Researcher: A tyrosine on a strand, near a helix bearing both acidic and nonpolar side chains, marks this site on a NUDIX hydrolase from Candidatus Saccharibacteria bacterium.

The target sequence is MSEMVQLVDEDGNFQRAVERDEVDEYPDLHMVIVELVLMNSVGEFLYHERHPSKSEAGKIDHVCGAVREGETPEEAARREALEEVELEVGELKEVARGVNEYGRYRMLFVGEFDQVPTLSPTNEEASYVAKATLDELQAIQTAGQLFVNSFFSSIDQAVSI

The starting minibinder, of 63 residues, is MSLYEKMTPEERRVYDRFVAEAEAAGAPDEDVIQFLVEQAVEEPLGGIMFLAYREYRAERRAQ

Predicted structure:
């Protein structure tokens, strides 16, 4: 079943809610997505590997997803954190918004984590969740691990504020 | 050719010993991953082992 998601104009003004499968029928509108960079007090980032059943399977990513009809972007970020990495997050800070290079209206949040969650065996969003410093993430990238295109730029935005 | 098969014999011995010790200790996969990511900063073998371990996990999941 397709979820109902929000479409906005280039300025972020709500236009309509549509089924996820219908988004491409509105080429001048932008599906609202959230990204959530999770950091701890010692400069480590929570990350996960996208589940084999998902697009871009096996790539490392941040918590992200579409904003549904009837929820705020912050509510979507909290929901996605629970769904993808099984983490209940505290305070979130929005640090950036706008149409990204893929035509989505992306809103970037920063939040904190304390402990890396242990995923349920039935989780279909992430193969595993872990933490790493930026140097460690760059090292596995150099070794050949693939990341979603925005992964490192979202970290840069999160830490420059 | 798998990343494991691309290792030298010495690299495979290091990798195999590490995996065997982790399994004998009952280490959760996330702890093994965390350690290998840390080792990747120190030297290239750590990164190769990380990727080989990822392939190993994927094979276990498929069975």
């Amino acid at each position: 079943m397709s979820e109902m998601v929000q479409l906005v104009d280039e300025d972020g003004n709500f236009q309509r809610a549509v089924e996820r499968d219908e988004v491409d029928e509105y080429p001048d509108l932008h599906m609202v997505i959230v990204e959530l960079v999770l950091m701890n007090s010692v400069g480590e980032f929570l990350y996960h590997e996208r589940h084999p059943s998902k697009s871009e399977a096996g790539k490392i990513d941040h918590v992200c997803g579409a904003v549904r009809e009837g929820e705020t972007p912050e509510e979507a970020a909290r929901r996605e954190a629970l769904e993808e990495v099984e983490l209940e997050v505290g305070e979130l800070k929005e640090v950036a918004r706008g149409v990204n290079e893929y035509g989505r209206y992306r809103m970037l949040f920063v939040g904190e984590f304390d402990q890396v969650p242990t995923l349920s065996p039935t989780n279909e969003e992430a193969s595993y969740v872990a933490k790493a410093t930026l140097d460690e993430l760059q090292a596995i990238q150099t070794a050949g691990q693939l990341f979603v295109n925005s992964f490192f730029s979202s970290i840069d935005q999160a830490v420059s504020i | 050719m798998s990343l494991y098969e691309k290792m030298t014999p010495e690299e495979r011995r290091v990798y195999d010993r590490f995996v065997a010790e982790a399994e004998a200790a009952g280490a959760p996969d996330e702890d093994v991953i965390q350690f290998l990511v840390e080792q990747a900063v120190e030297e290239p073998l750590g990164g190769i082992m990380f990727l080989a371990y990822r392939e190993y996990r994927a094979e276990r999941r498929a069975q």

Modeller: All structures and outcomes here are computed predictions, with no laboratory measurement behind them. Each round is compared with the parent sequence, the best design up to that point.

Researcher: Round 1 makes Q34W and V41Y in binder helix 2. Gln34 lies against target Lys131 and hydrogen-bonds to its backbone, while Val41 touches target Glu136. What happens?

Modeller: The pair ranks far worse, with no reliable placement on the target. A lost hydrogen bond or crowding by the rings could be responsible, but the mutations cannot be judged separately.

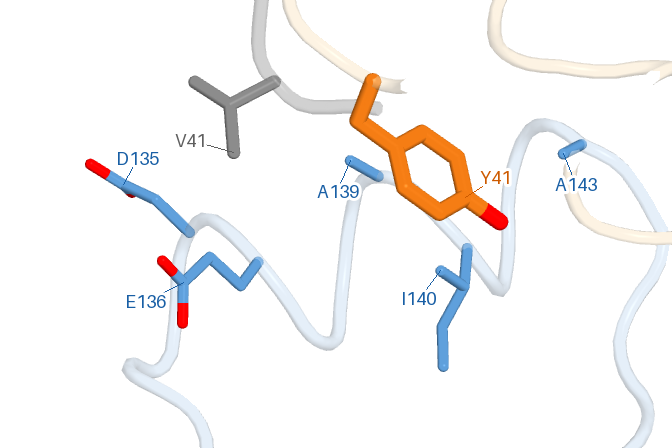
V41Y is overlaid on the parent's pose near target Glu136 and Ile140, with the old side chain gray, the new one orange and target residues blue. Here and below, any dashes link polar atoms that lie close in one sampled model; the discussion ignores those that don't recur across predictions.

Researcher: Round 2 combines V41M with L51I in helix 3, where Leu51 rests on the target's Ala143, Gly144 and Gln145.

Modeller: It scores below the parent sequence. Met41 reaches target Asp135 as well as Glu136, while Ile51 loses target Gly144. Branching nearer the backbone may suit that loop less well, though either mutation could carry the cost.

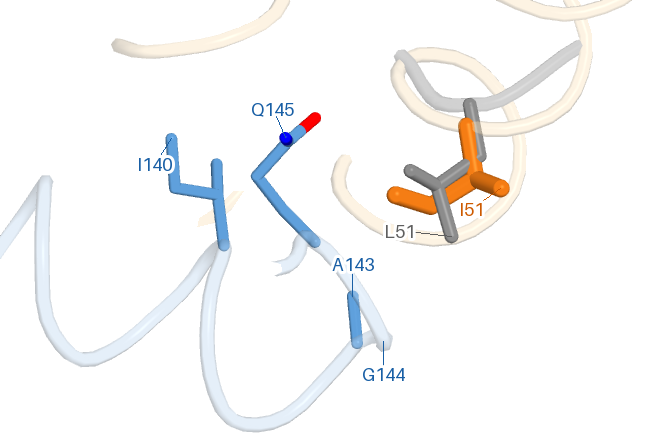
L51I is shown beside target Ala143, Gly144 and Gln145.

Researcher: Binder Phe50, in helix 3, sits against target Ile140 and Gln145. What does F50Q do in round 3?

Modeller: It is predicted to destabilize the complex greatly, and no dependable pose emerges. A polar amide is probably a poor substitute for a ring covering the target's isoleucine.

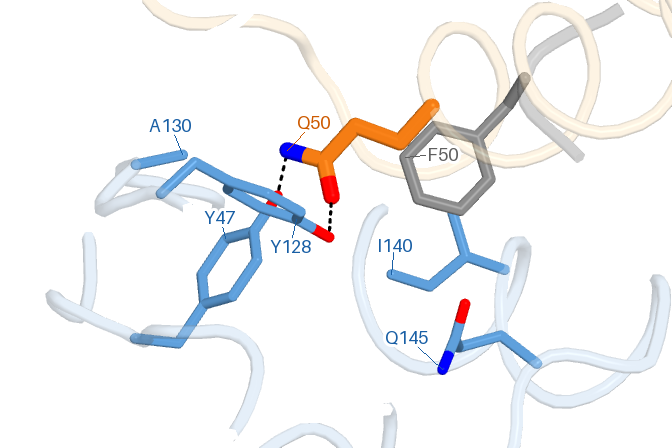
F50Q is shown with target Tyr128, Ile140 and Gln145.

Researcher: And L51E in round 4, replacing the leucine on target Ala143 and the adjoining loop?

Modeller: That ranks far worse, leaving the binder's position uncertain. The likely cost is partly burying a charge where those target residues offer no positive partner.

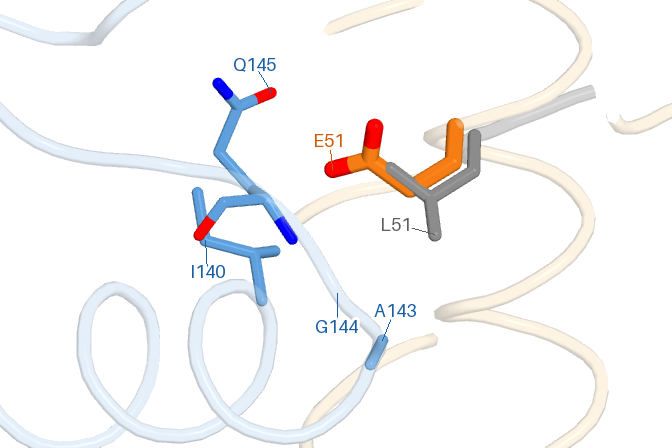
L51E appears near target Ala143, Gly144 and Gln145.

Researcher: Round 5 pairs I33W with R54S. Ile33, in helix 2, touches target Tyr128. Arg54, in helix 3, forms a salt bridge with target Glu49 and a hydrogen bond to the target's Gly58 backbone.

Modeller: The variant ranks worse. Trp33 still meets the tyrosine, but Ser54 only grazes target Glu49 and Gln145. Binder Arg57 loses its hydrogen bond to target Ser127, while binder Glu30 gains contact with target Val116. The missing polar links may matter, as may the tryptophan's bulk.

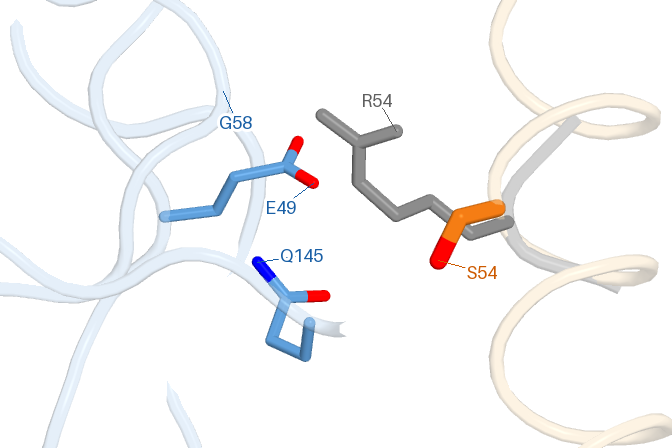
R54S is shown with target Glu49, Gly58 and Gln145.

Researcher: In helix 2, Glu30 only brushes target Thr118 and Val129. How does E30K fare in round 6?

Modeller: It ranks about level, so the parent sequence stays. Lys30 lies against target Val116 and hydrogen-bonds to its backbone and to target Thr118. Such bonds may merely replace ones with water.

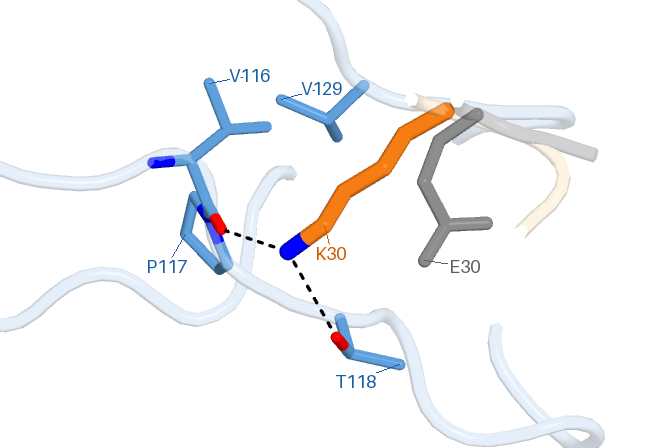
E30K appears beside target Val116, Thr118 and Val129.

Researcher: Round 7 makes F50I and R57H in helix 3, replacing the ring on target Ile140 and the arginine bonded to the target's Ser127 backbone.

Modeller: Together they score far below the parent sequence, without a trustworthy pose. Isoleucine may lack the ring's breadth, or histidine the arginine's reach.

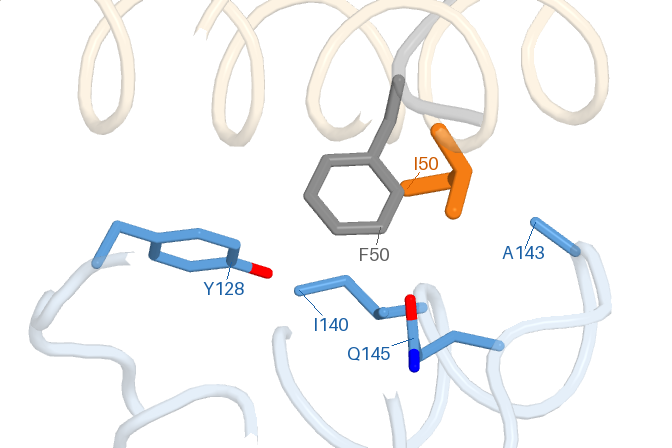
F50I is shown near target Tyr128, Ile140 and Gln145.

Researcher: What about V37D in round 8? That helix 2 valine nestles against target Glu136 and Ile140.

Modeller: It is predicted to destabilize the complex severely, and the docking becomes uncertain. Aspartate would put a negative charge between an acid and a hydrophobic side chain, probably suiting neither.

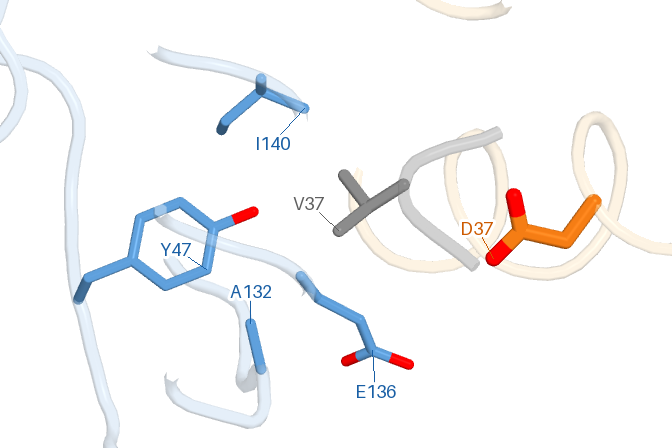
V37D is overlaid on the parent's pose beside target Glu136 and Ile140.

Researcher: Round 9 tries L51F, again at the leucine facing target Ala143, Gly144 and Gln145.

Modeller: It ranks far worse and has no convincing placement. With the isoleucine and glutamate variants, this suggests that shape matters here as well as hydrophobicity.

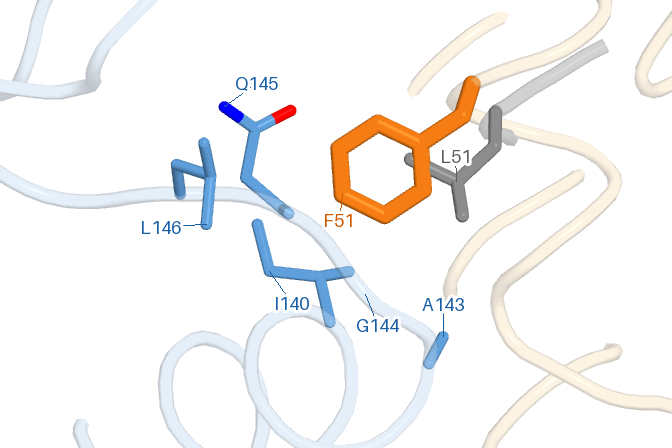
L51F is overlaid on the parent's pose near target Ala143, Gly144 and Gln145.

Researcher: Binder Glu38, in helix 2, sits close to the similarly charged target Glu136. What follows from E38R in round 10?

Modeller: It is predicted to stabilize the complex and enters the parent sequence. Arg38 forms a salt bridge with that glutamate, plausibly turning repulsion into attraction. Binder Gln34 also gains contact with target Ala130, and binder Arg54 hydrogen-bonds to target Gln145.

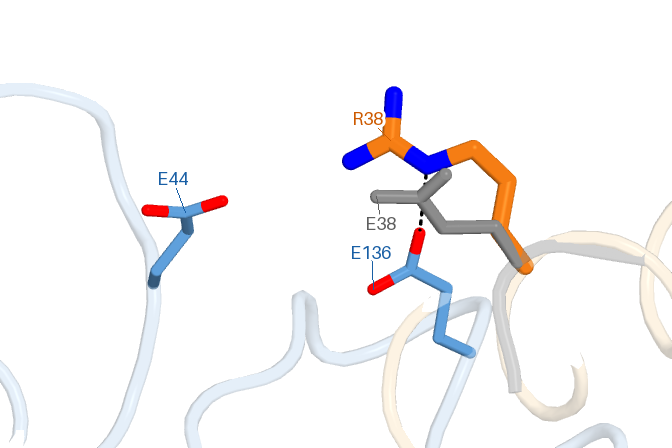
E38R is shown with target Glu44 and Glu136.

Researcher: Round 11 makes G46F, at a helix 3 glycine with no consistent target contact.

Modeller: This scores above the parent sequence and is kept. Phe46 has no lasting contact either. Binder Arg38 now rests against target Glu136, and binder Arg57 loses contact with target Tyr128, but these shifts do not explain the gain. Replacing a flexible glycine might steady the helix.

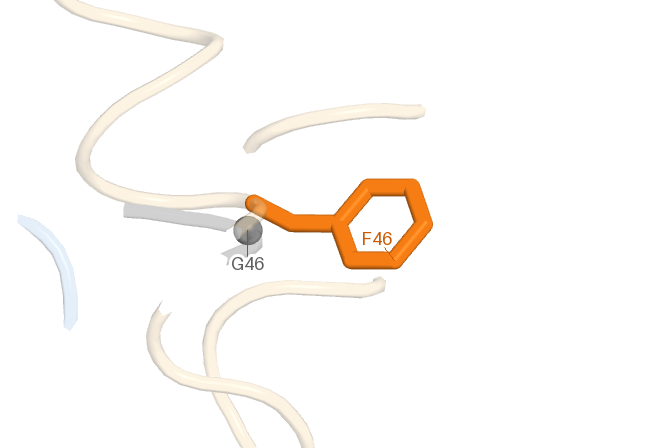
G46F is shown with no target residue near enough to draw.

Researcher: Round 12 combines R38K and F50L, changing the arginine against target Glu136 and the ring against target Ile140 and Gln145.

Modeller: The combination ranks far worse. Lys38 scarcely reaches target Glu44 and Glu136, and Leu50 keeps target Ile140 but loses Gln145. That fits a need for the ring, although the lysine may contribute.

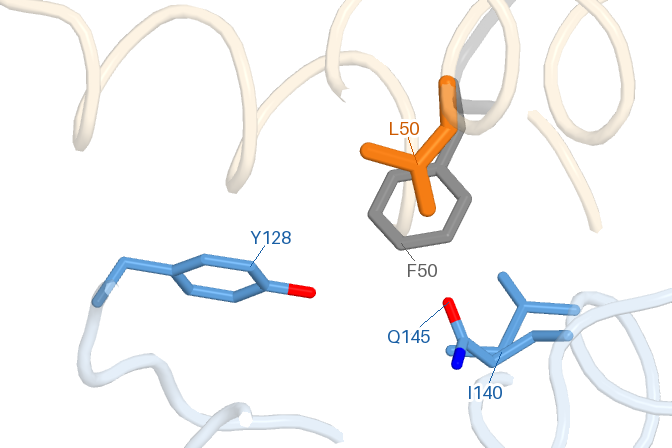
F50L appears with target Tyr128, Ile140 and Gln145.

Researcher: Round 13 makes R38E and R54K. Arg38 leans on target Glu136, while Arg54 bridges to target Glu49 and hydrogen-bonds to target Gly58 and Gln145.

Modeller: It ranks better, and both mutations carry forward. Lys54 keeps the salt bridge and the bond to target Gln145, giving up target Gly58 but gaining target Tyr128. The restored Glu38 hardly meets target Glu136, and binder Arg57 adds a hydrogen bond to target Ser127. Lysine's fit against the tyrosine may help, but neither mutation is tested alone in this parent sequence.

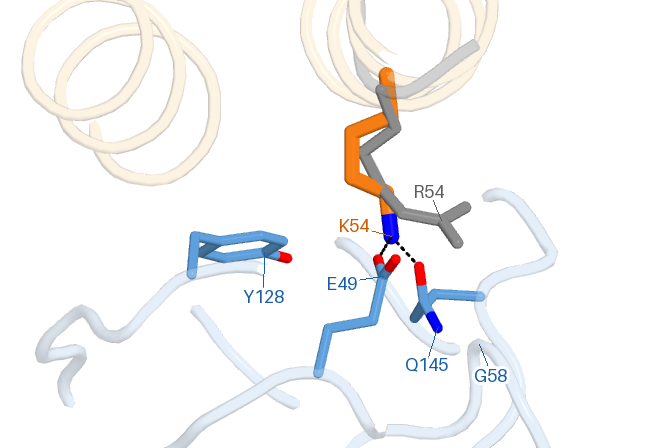
R54K is shown among target Glu49, Gly58, Tyr128 and Gln145.

Researcher: Round 14 brings E30V and K54V. Glu30 now skims target Tyr128, and Lys54 engages target Glu49, Tyr128 and Gln145.

Modeller: The ranking is essentially unchanged, and the parent sequence stays. Val54 keeps only the tyrosine, and binder Arg57 loses its added bond. Val30 and binder Gln34 gain contact with target Ala130, so new packing may offset the lost polar links.

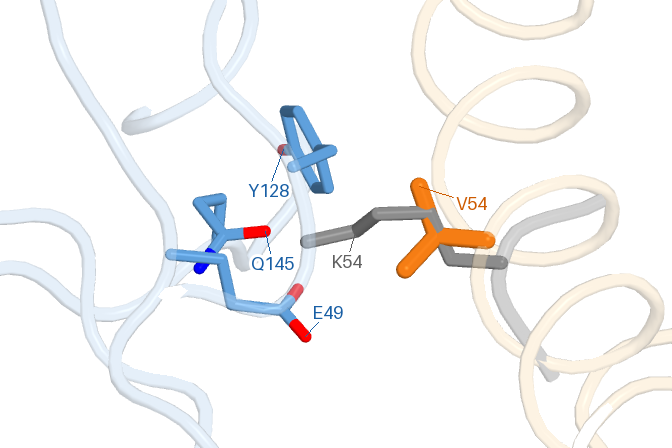
K54V appears beside target Glu49, Tyr128 and Gln145.

Researcher: Round 15 pairs E38R with G47A in helix 3. Glu38 has only glancing contact with target Glu136, as Gly47 does with target Ala143.

Modeller: It scores below the parent sequence. Arg38 forms salt bridges with target Glu44 and Glu136 but approaches the positive target Lys131, while Ala47 meets target Ile140. Repulsion or crowding by the new methyl group could outweigh the bridges.

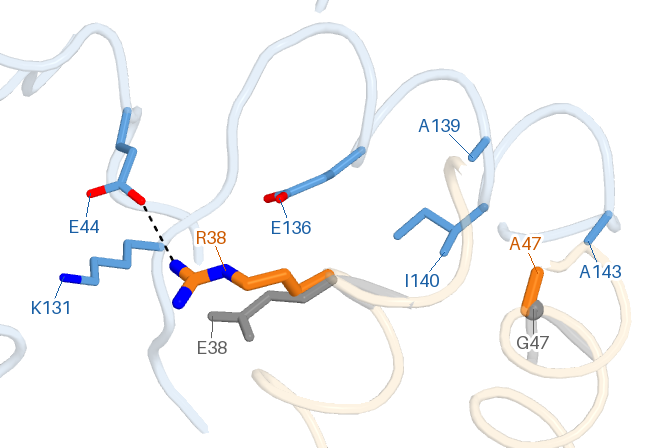
E38R and G47A are shown with target Glu44, Lys131, Glu136 and Ile140.

Researcher: Round 16 makes Q34W and E38K, replacing the glutamine bonded to the target's Lys131 backbone and the glutamate near target Glu136.

Modeller: These are predicted to destabilize the complex greatly. Trp34 touches target Lys131 without the hydrogen bond, Lys38 lies against target Glu136, and binder Arg57 loses a bond to target Ser127. Both rounds containing Q34W suggest that the glutamine's bond matters, though neither isolates it.

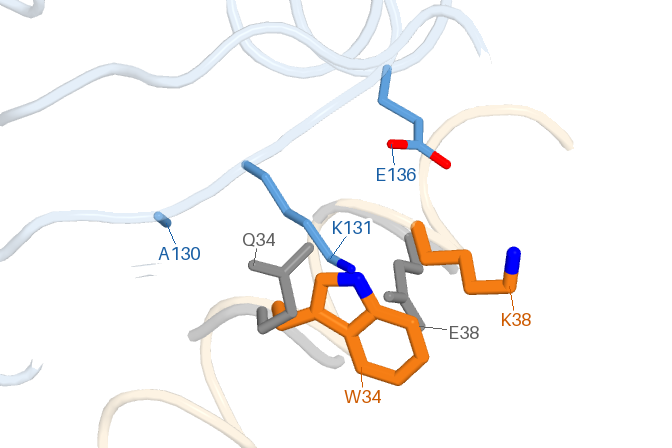
Q34W and E38K appear with target Ala130, Lys131 and Glu136.

Researcher: Which design is best overall?

Modeller: The one from round 13, which ranks far better than the start and has a confidently predicted interface. With position 38 back to glutamate, it differs only by G46F and R54K.

Its sequence is MSLYEKMTPEERRVYDRFVAEAEAAGAPDEDVIQFLVEQAVEEPLFGIMFLAYKEYRAERRAQ

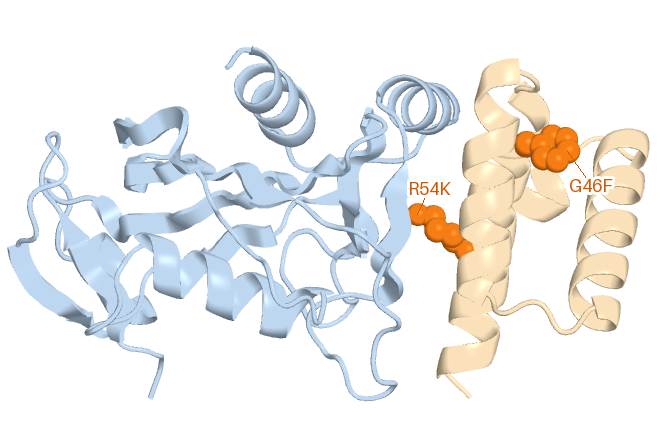
The final complex shows the target in pale blue and the binder in pale orange, with side chains changed from the start as orange spheres.

Researcher: What does this target want from a binder?

Modeller: The predictions favor a closely fitted nonpolar center, with binder Val37 and Phe50 on target Ile140, and binder Leu51 against target Ala143 and the following loop. They disfavor acids at binder positions 37 and 51, a ring at 51, and every tested design that replaces Phe50.

Around that center, they favor keeping binder Gln34 and Arg57 for hydrogen bonds to the target backbone at Lys131 and Ser127, and the modestly sized Ile33 and Val41, though these change only in pairs. The best design uses Lys54 to reach target Glu49, Tyr128 and Gln145, yet valine there ranks similarly alongside Val30. Away from the interface, phenylalanine is favored over glycine at binder position 46. A positive charge at 38 ranks better in only one setting, so an added salt bridge does not guarantee stronger predicted binding.